Target, an SMI1/KNR4 family protein from Micromonosporaceae: MVGAIVEEADYRGAVDDQEFSEAEEALGRPLPDEWRRYLQGESWFRRGWMATGTYVWLNSPSEMVEVHDAWDDATDAHPGIAVIGDNGSREQFVLDLRGDPAPVLLVDLSSDGWDGAIRQADTVGEFIDRVEAGTFAIDFGEAVPDEWGRPMRVDRATPRM

Starting binder, a 63-residue minibinder: SEFFRSIYDANGGDAEDAQDSLKEILDYTLNKLGTDEKTKKKIIQLSVLPFRGFVAQPDKAKQ

Predicted starting complex, target first:
Amino acid sequence: MVGAIVEEADYRGAVDDQEFSEAEEALGRPLPDEWRRYLQGESWFRRGWMATGTYVWLNSPSEMVEVHDAWDDATDAHPGIAVIGDNGSREQFVLDLRGDPAPVLLVDLSSDGWDGAIRQADTVGEFIDRVEAGTFAIDFGEAVPDEWGRPMRVDRATPRM
Amino acid sequence: SEFFRSIYDANGGDAEDAQDSLKEILDYTLNKLGTDEKTKKKIIQLSVLPFRGFVAQPDKAKQ
Repeated sequence: MVGAIVEEADYRGAVDDQEFSEAEEALGRPLPDEWRRYLQGESWFRRGWMATGTYVWLNSPSEMVEVHDAWDDATDAHPGIAVIGDNGSREQFVLDLRGDPAPVLLVDLSSDGWDGAIRQADTVGEFIDRVEAGTFAIDFGEAVPDEWGRPMRVDRATPRM
Repeated sequence: SEFFRSIYDANGGDAEDAQDSLKEILDYTLNKLGTDEKTKKKIIQLSVLPFRGFVAQPDKAKQ
């Protein structure tokens, strides 16, 4: 099961209290204590490859604000969103801060809202544990079978017949 | 892309230094073009994502 490590992981030093507090003010919601403790620890995972073949980049609190400010249409469509990282592509790892605990979800920021988000972890601590262990693998959800085997051009909720 | 490669190489292959340089170059260029702040921030972030993908596999991104 162990995949090849393509690149060494980068780590960063502790985020100071002011940067974290400014991010919470800009987002308008508190961030999970587990996220604060992780980023304010001695070091935190910045970017690297998981053994599963998934690439992960985690955002600092200031980067979370930058993304939030830049993607105002996405933040309008996803109430409570905080963008904590990405896979170097269109998929974003986000918190849904409306939850307690806030789950970690996979989101395409161009989507119309939360309906297409796919849960990756029940808590940010669980997500961090998997990333630190190098065992995180993106869950893209389960495909709905097509009885005719042809590509669906209708909504995915169409019942099988 | 050749643009991303140029920035990456100019920063000695350091992904974070290269990302910072990308943001600085874009900020400077968009300011000279008179781009409003909101549009500039969006364009910069639209560039950061593919750049992060590039630095994940810089050898394969030559194509």

The site on the target spans strands bearing Arg12, Arg46, Arg47, Trp49, Tyr55, Trp57, Asn59 and Asp86, and an acidic stretch from Glu63 to Asp73 that includes Trp71. The binder meets it with its second and third helices. All structures and changes in binding are predicted, not measured. Each step modifies the parent sequence, the best design up to that point.

The first step puts asparagine in place of the binder's Asp14, and predicted affinity is essentially unchanged. Neither side chain at this loop position makes steady contact with the target, so the charge probably matters little. The parent sequence stays.

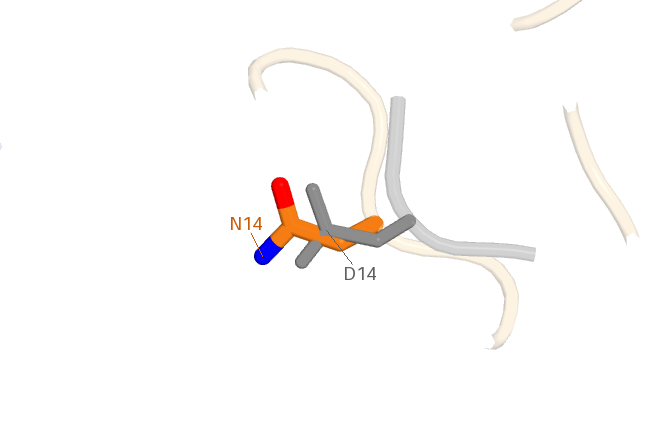
Asparagine in place of Asp14, with no target residue near enough to draw; close-ups show old side chains in gray, new ones in orange and target residues in blue. In every panel, a dashed line is a polar contact in that particular model; the description keeps to bonds found in a majority of the models.

With aspartate in place of Glu16, asparagine in place of Ser21 and tyrosine in place of Phe51, the modelled complex binds more tightly. On the second helix, Glu16 packs against and forms salt bridges with target Arg12 and Arg46; the shorter Asp16 pairs with Arg46 and Arg47. Position 21 makes no steady contact, and Tyr51 only grazes target Trp57. No one replacement can be credited, and all three enter the parent sequence.

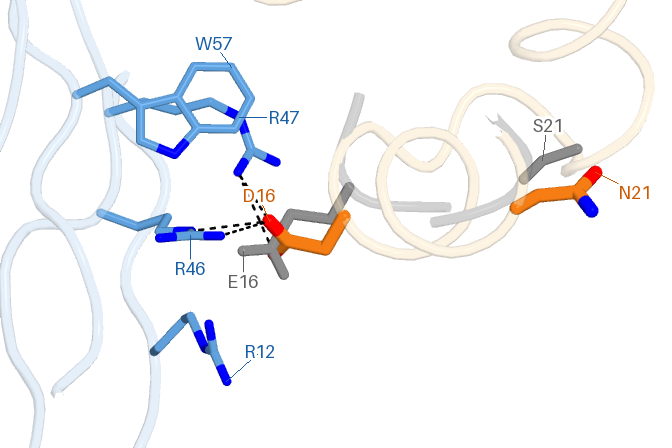
Aspartate in place of Glu16 and asparagine in place of Ser21, with target Arg12, Arg46, Arg47 and Trp57.

For arginine in place of Ala56, on the third helix, the prediction is impaired binding. Like alanine, arginine packs on target Trp49 and Tyr55 and hydrogen-bonds to Trp49 through the backbone, and it also reaches Asn87 and Gly88. These added contacts do not explain the loss. Ala56 is retained.

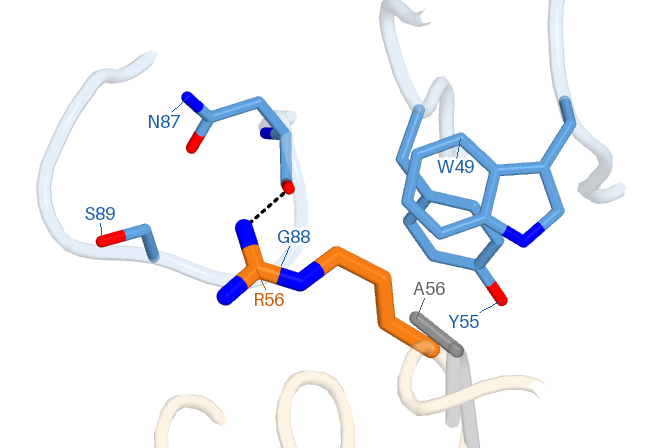
Arginine in place of Ala56, with target Trp49, Tyr55, Asn87 and Gly88.

The computed effect of arginine in place of Leu49, lysine in place of Arg52 and alanine in place of Lys62 is detrimental. Arg52, on the third helix, lies against target Trp57, hydrogen-bonds to Asn59 and forms salt bridges with Glu63 and Asp86. Of these, lysine keeps only Trp57 and Asp86. Position 49 shifts from target Asp86 to Trp71 and Ser89, while position 62 has no steady partner. The thinner polar network is a plausible cause, and the variant is dropped.

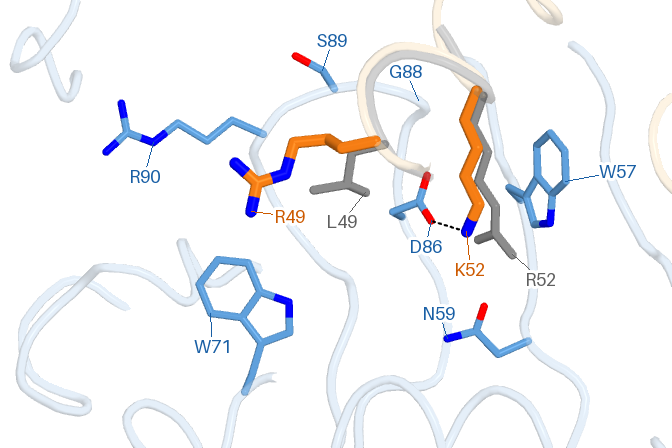
Lysine in place of Arg52 and arginine in place of Leu49, with target Trp57, Asn59, Trp71, Asp86 and Ser89.

Asparagine in place of Asp16, alanine in place of Arg52 and glycine in place of Ala56 are evaluated together, and the prediction is strongly unfavorable. No reliable pose emerges. The set removes two charges used in salt bridges and the methyl group facing target Trp49 and Tyr55, so the losses may compound. None is kept.

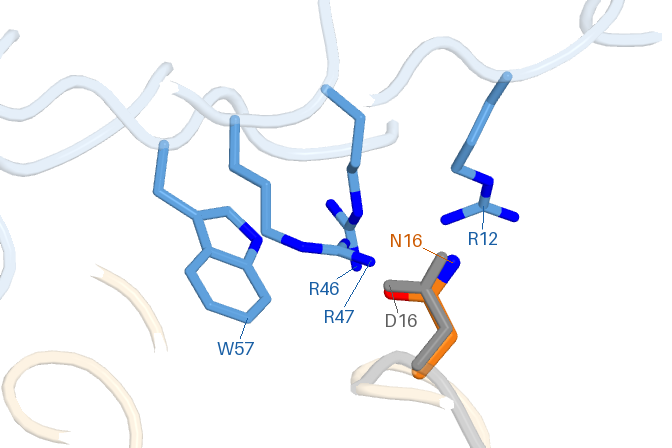
Asparagine in place of Asp16, laid onto the parent's pose, with target Arg12, Arg46, Arg47 and Trp57.

Predicted affinity with arginine in place of Leu49, methionine in place of Tyr51 and glutamate in place of Arg52 is far lower. The binder cannot be placed with confidence. Glutamate would face target Glu63 and Asp86 with a like charge, a likely liability, although it is not tested alone. The parent sequence stands.

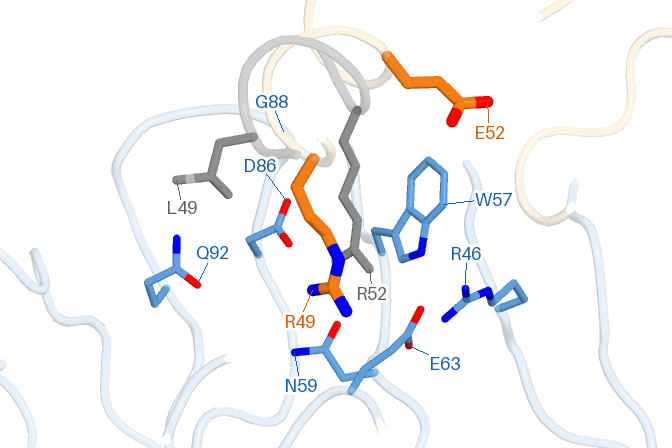
Glutamate in place of Arg52 and arginine in place of Leu49, laid onto the parent's pose, with target Trp57, Glu63 and Asp86.

Given arginine in place of Lys23, lysine in place of Arg52 and glycine in place of Ala56, the modelled complex binds much less tightly. Arg23 keeps the salt bridge to target Glu66 and adds one to Glu63, but Lys52 and the binder's Gln19 both lack their former bonds to Glu63. Glycine preserves the backbone hydrogen bond to target Trp49 while losing the packing on Trp49 and Tyr55, and it may also loosen the helix. The set is discarded.

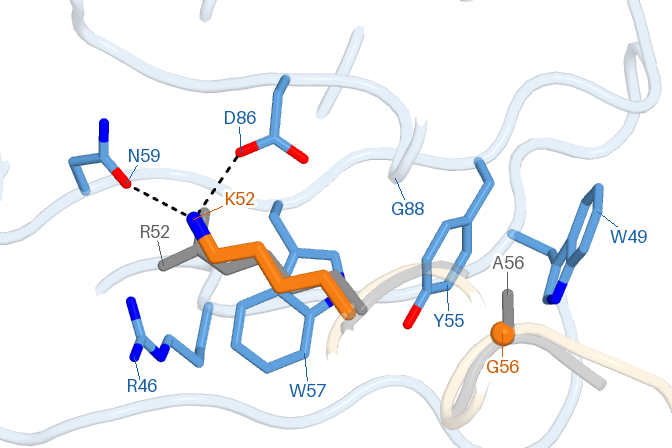
Lysine in place of Arg52 and glycine in place of Ala56, with target Trp49, Tyr55, Trp57, Asn59 and Asp86.

For valine in place of Arg52, the model gives severely impaired binding. This replacement alone leaves no credible pose. Short, branched and uncharged, valine can supply none of arginine's polar bonds and suits helices poorly, which may together account for the result. Arg52 stays.

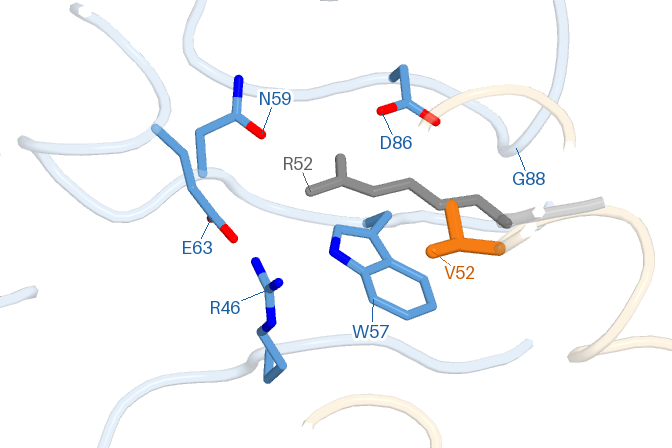
Valine in place of Arg52, with target Trp57, Asn59, Glu63 and Asp86.

The expected effect of tryptophan in place of Ala15, asparagine in place of Lys38 and histidine in place of Leu49 is highly detrimental. Ala15 touches target Arg47, whereas tryptophan spreads across Asp10, Arg46, Arg47 and Trp57. Asn38 gives up the salt bridge to target Asp72, and His49 leaves Asp86 for Ser89 and Arg90. The binder's Lys42 also comes off target Trp71. The added bulk may disturb the fit, but the causes cannot be separated. All three are dropped.

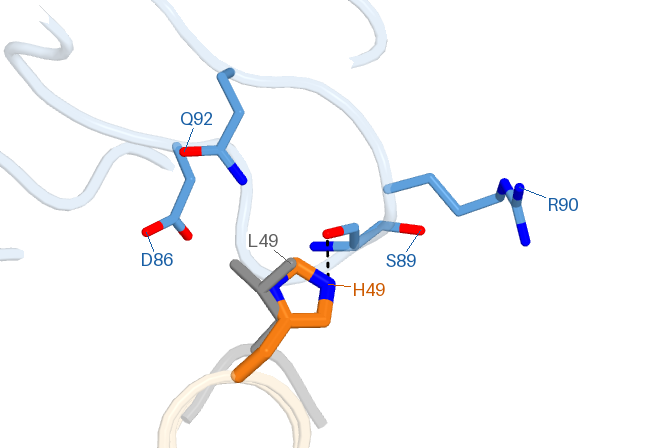
Histidine in place of Leu49, with target Asp86, Ser89, Arg90 and Gln92.

Valine in place of Pro58 is evaluated next, and the predicted effect on binding is favorable. Neither residue holds a steady contact, but the neighbors gain some: binder Asp59 forms a salt bridge with target Arg47 and a hydrogen bond with Tyr55, and binder Lys60 packs on target Trp49. Proline lacks the amide hydrogen that helices use, so its removal probably lets the end of the third helix settle against the target. Val58 joins the parent sequence.

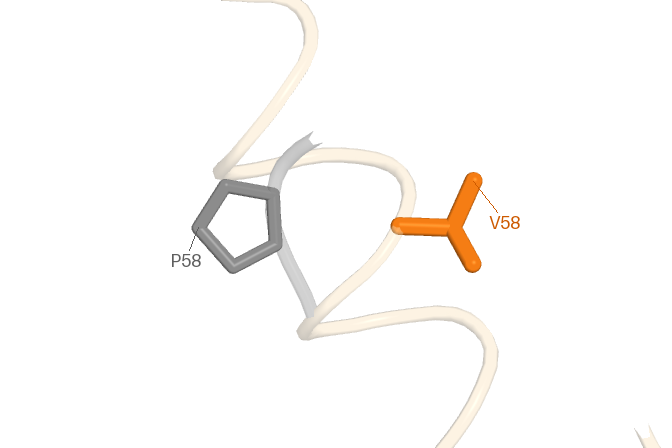
Valine in place of Pro58, with no target residue close enough to draw.

With methionine in place of Lys42, computed affinity is about the same. Methionine still packs on target Trp71 but forms no salt bridge to Asp73, suggesting that this charge pair adds little. Lys42 remains.

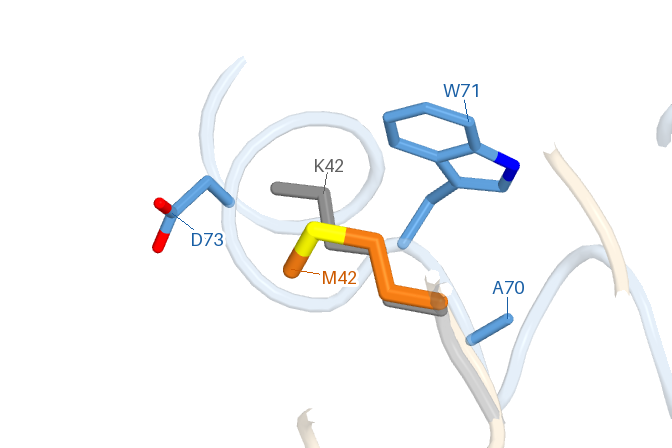
Methionine in place of Lys42, with target Ala70, Trp71 and Asp73.

The complex with valine in place of Leu46, isoleucine in place of Leu49 and histidine in place of Gln63 is predicted to bind about as tightly as before. Val46 still meets target Trp71, Ile49 packs on Ser89 instead of Asp86, and the binder's last residue loses only glancing contacts. These modest changes appear tolerated together but are not adopted.

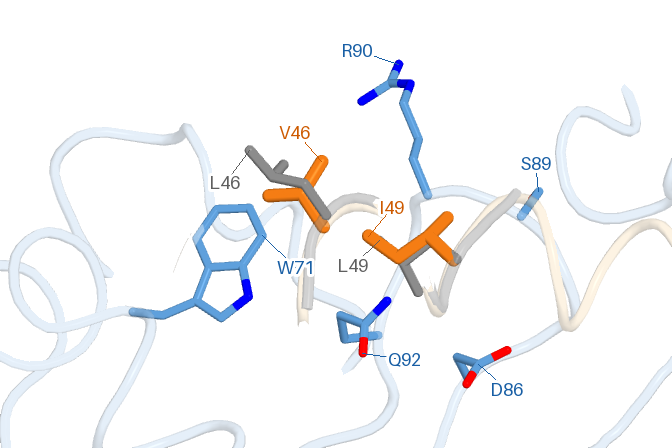
Isoleucine in place of Leu49 and valine in place of Leu46, with target Trp71, Asp86 and Ser89.

For leucine in place of Arg52, modelled binding is impaired. Leucine packs on target Trp57 and Asp86, but both salt bridges and the hydrogen bond to Asn59 vanish, and binder Gln19 turns from target Glu63 to Arg46. Packing alone seems an inadequate substitute, and the replacement is rejected.

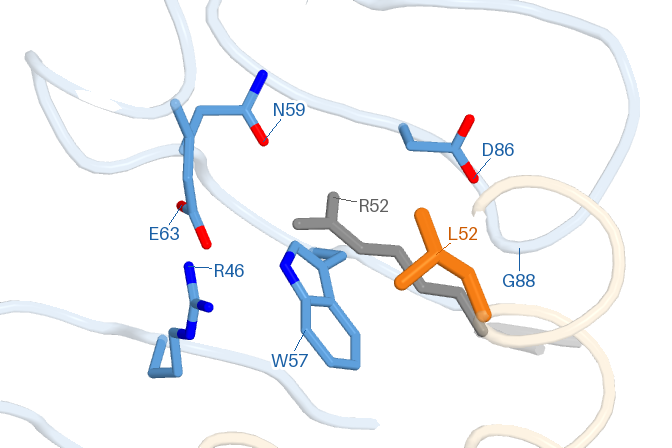
Leucine in place of Arg52, with target Trp57, Asn59, Glu63 and Asp86.

The predicted effect of phenylalanine in place of Arg52 is detrimental. The ring contacts the same target residues as leucine does, and binder Leu49 gains contact with target Trp71. Neither appears to repay the missing polar bonds, so arginine is retained.

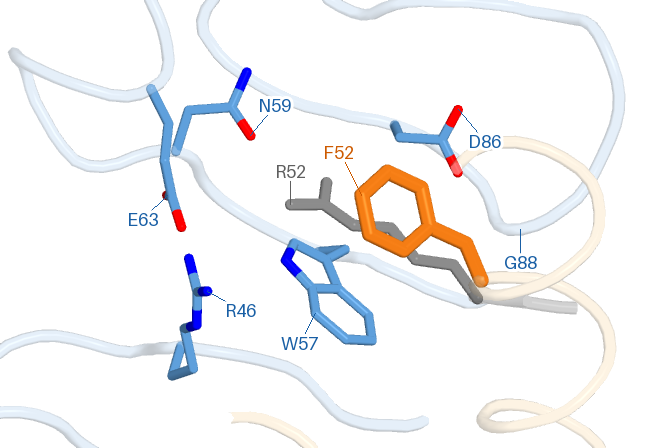
Phenylalanine in place of Arg52, with target Trp57, Asn59, Glu63 and Asp86.

Arginine in place of Lys38, aspartate in place of Gln45 and glutamine in place of Lys60 are assessed together, and the computed result is neutral. Arg38 pairs with target Asp73 as well as Asp72. Asp45 keeps target Val67 and Ala70 but trades Glu66 for packing and a hydrogen bond with Trp71. Gln60 still rests on target Trp49. Gains and losses may cancel, and the parent sequence is unchanged.

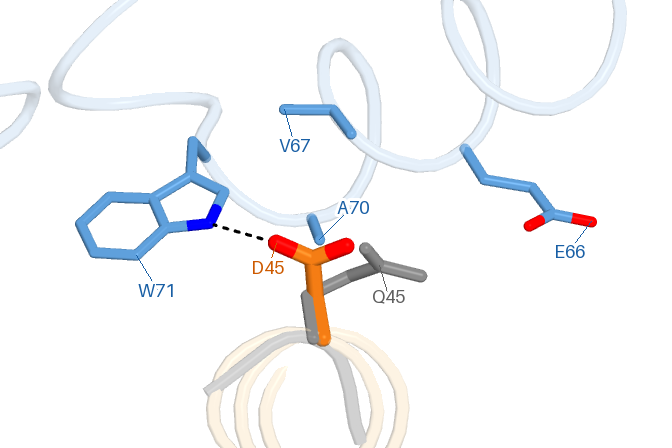
Aspartate in place of Gln45, with target Glu66, Val67, Ala70 and Trp71.

Expected affinity with phenylalanine in place of Leu46 is little changed. The ring takes over the packing on target Trp71, while binder Lys42 leaves Trp71 and pairs with Asp72. Extra bulk seems to bring no net benefit, and Leu46 stays.

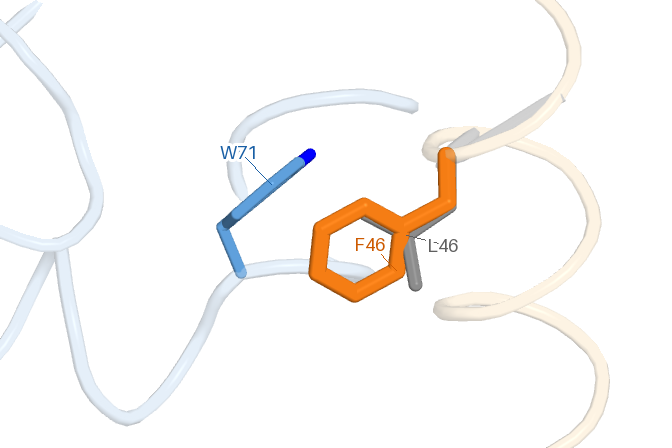
Phenylalanine in place of Leu46, with target Trp71.

With methionine in place of Lys42, tyrosine in place of Arg52 and arginine in place of Lys60, the modelled complex binds far less tightly. Tyr52 packs on target Trp57 and Asp86 without arginine's polar bonds. Met42 loses target Trp71 and Asp73, just brushing Ala70, and Arg60 stays on Trp49. Since Met42 alone is neutral, position 52 is the likeliest contributor. The variant is dropped.

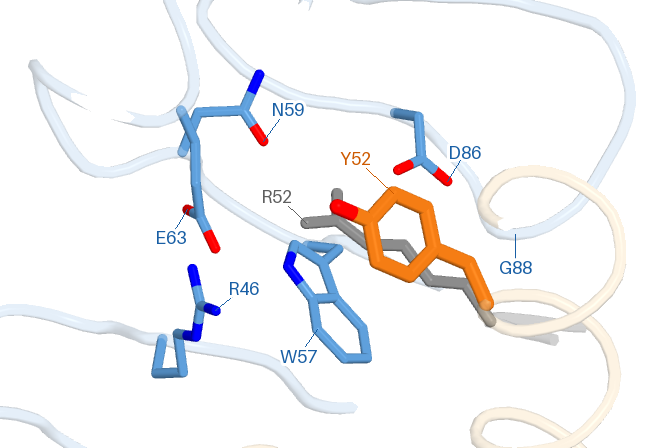
Tyrosine in place of Arg52, with target Trp57, Asn59, Glu63 and Asp86.

The best design overall carries Asp16, Asn21, Tyr51 and Val58, and is predicted to bind far better than the starting binder, with a confidently modelled interface.

Final binder: SEFFRSIYDANGGDADDAQDNLKEILDYTLNKLGTDEKTKKKIIQLSVLPYRGFVAQVDKAKQ

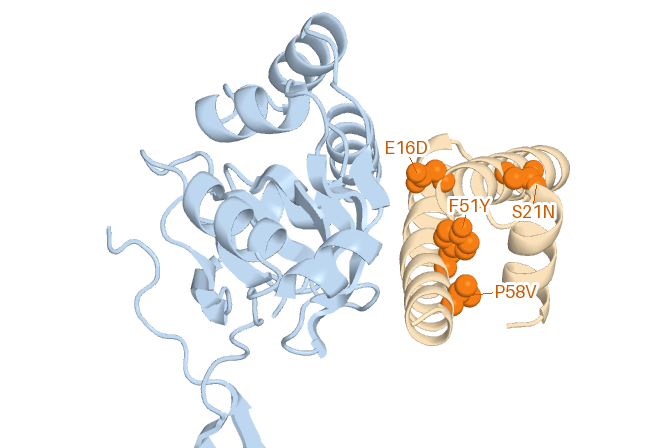
The final complex, with the target in pale blue, the binder in pale orange and side chains that differ from the start as orange spheres.

The predictions favor, above all, arginine at binder position 52, where it rests on target Trp57 and links Asn59, Glu63 and Asp86, despite the nearby positive charge of Arg46. Every variant lacking it fares worse. They also favor alanine at 56, against target Trp49 and Tyr55, and valine over proline at 58, which appears to let binder Asp59 and Lys60 engage. An acidic residue at 16 suits the target's arginines, finally pairing with Arg12 and Arg46, though its contribution is never isolated.

Around target Trp71, the predictions accept several nonpolar side chains at binder position 46 and either lysine or methionine at 42. Basic residues at 23 and 38 complement target Glu66 and Asp72. The replacements to avoid are any at 52 and arginine at 56. Glycine at 56, tryptophan at 15, and arginine or histidine at 49 are also suspect, although each appears only alongside other replacements.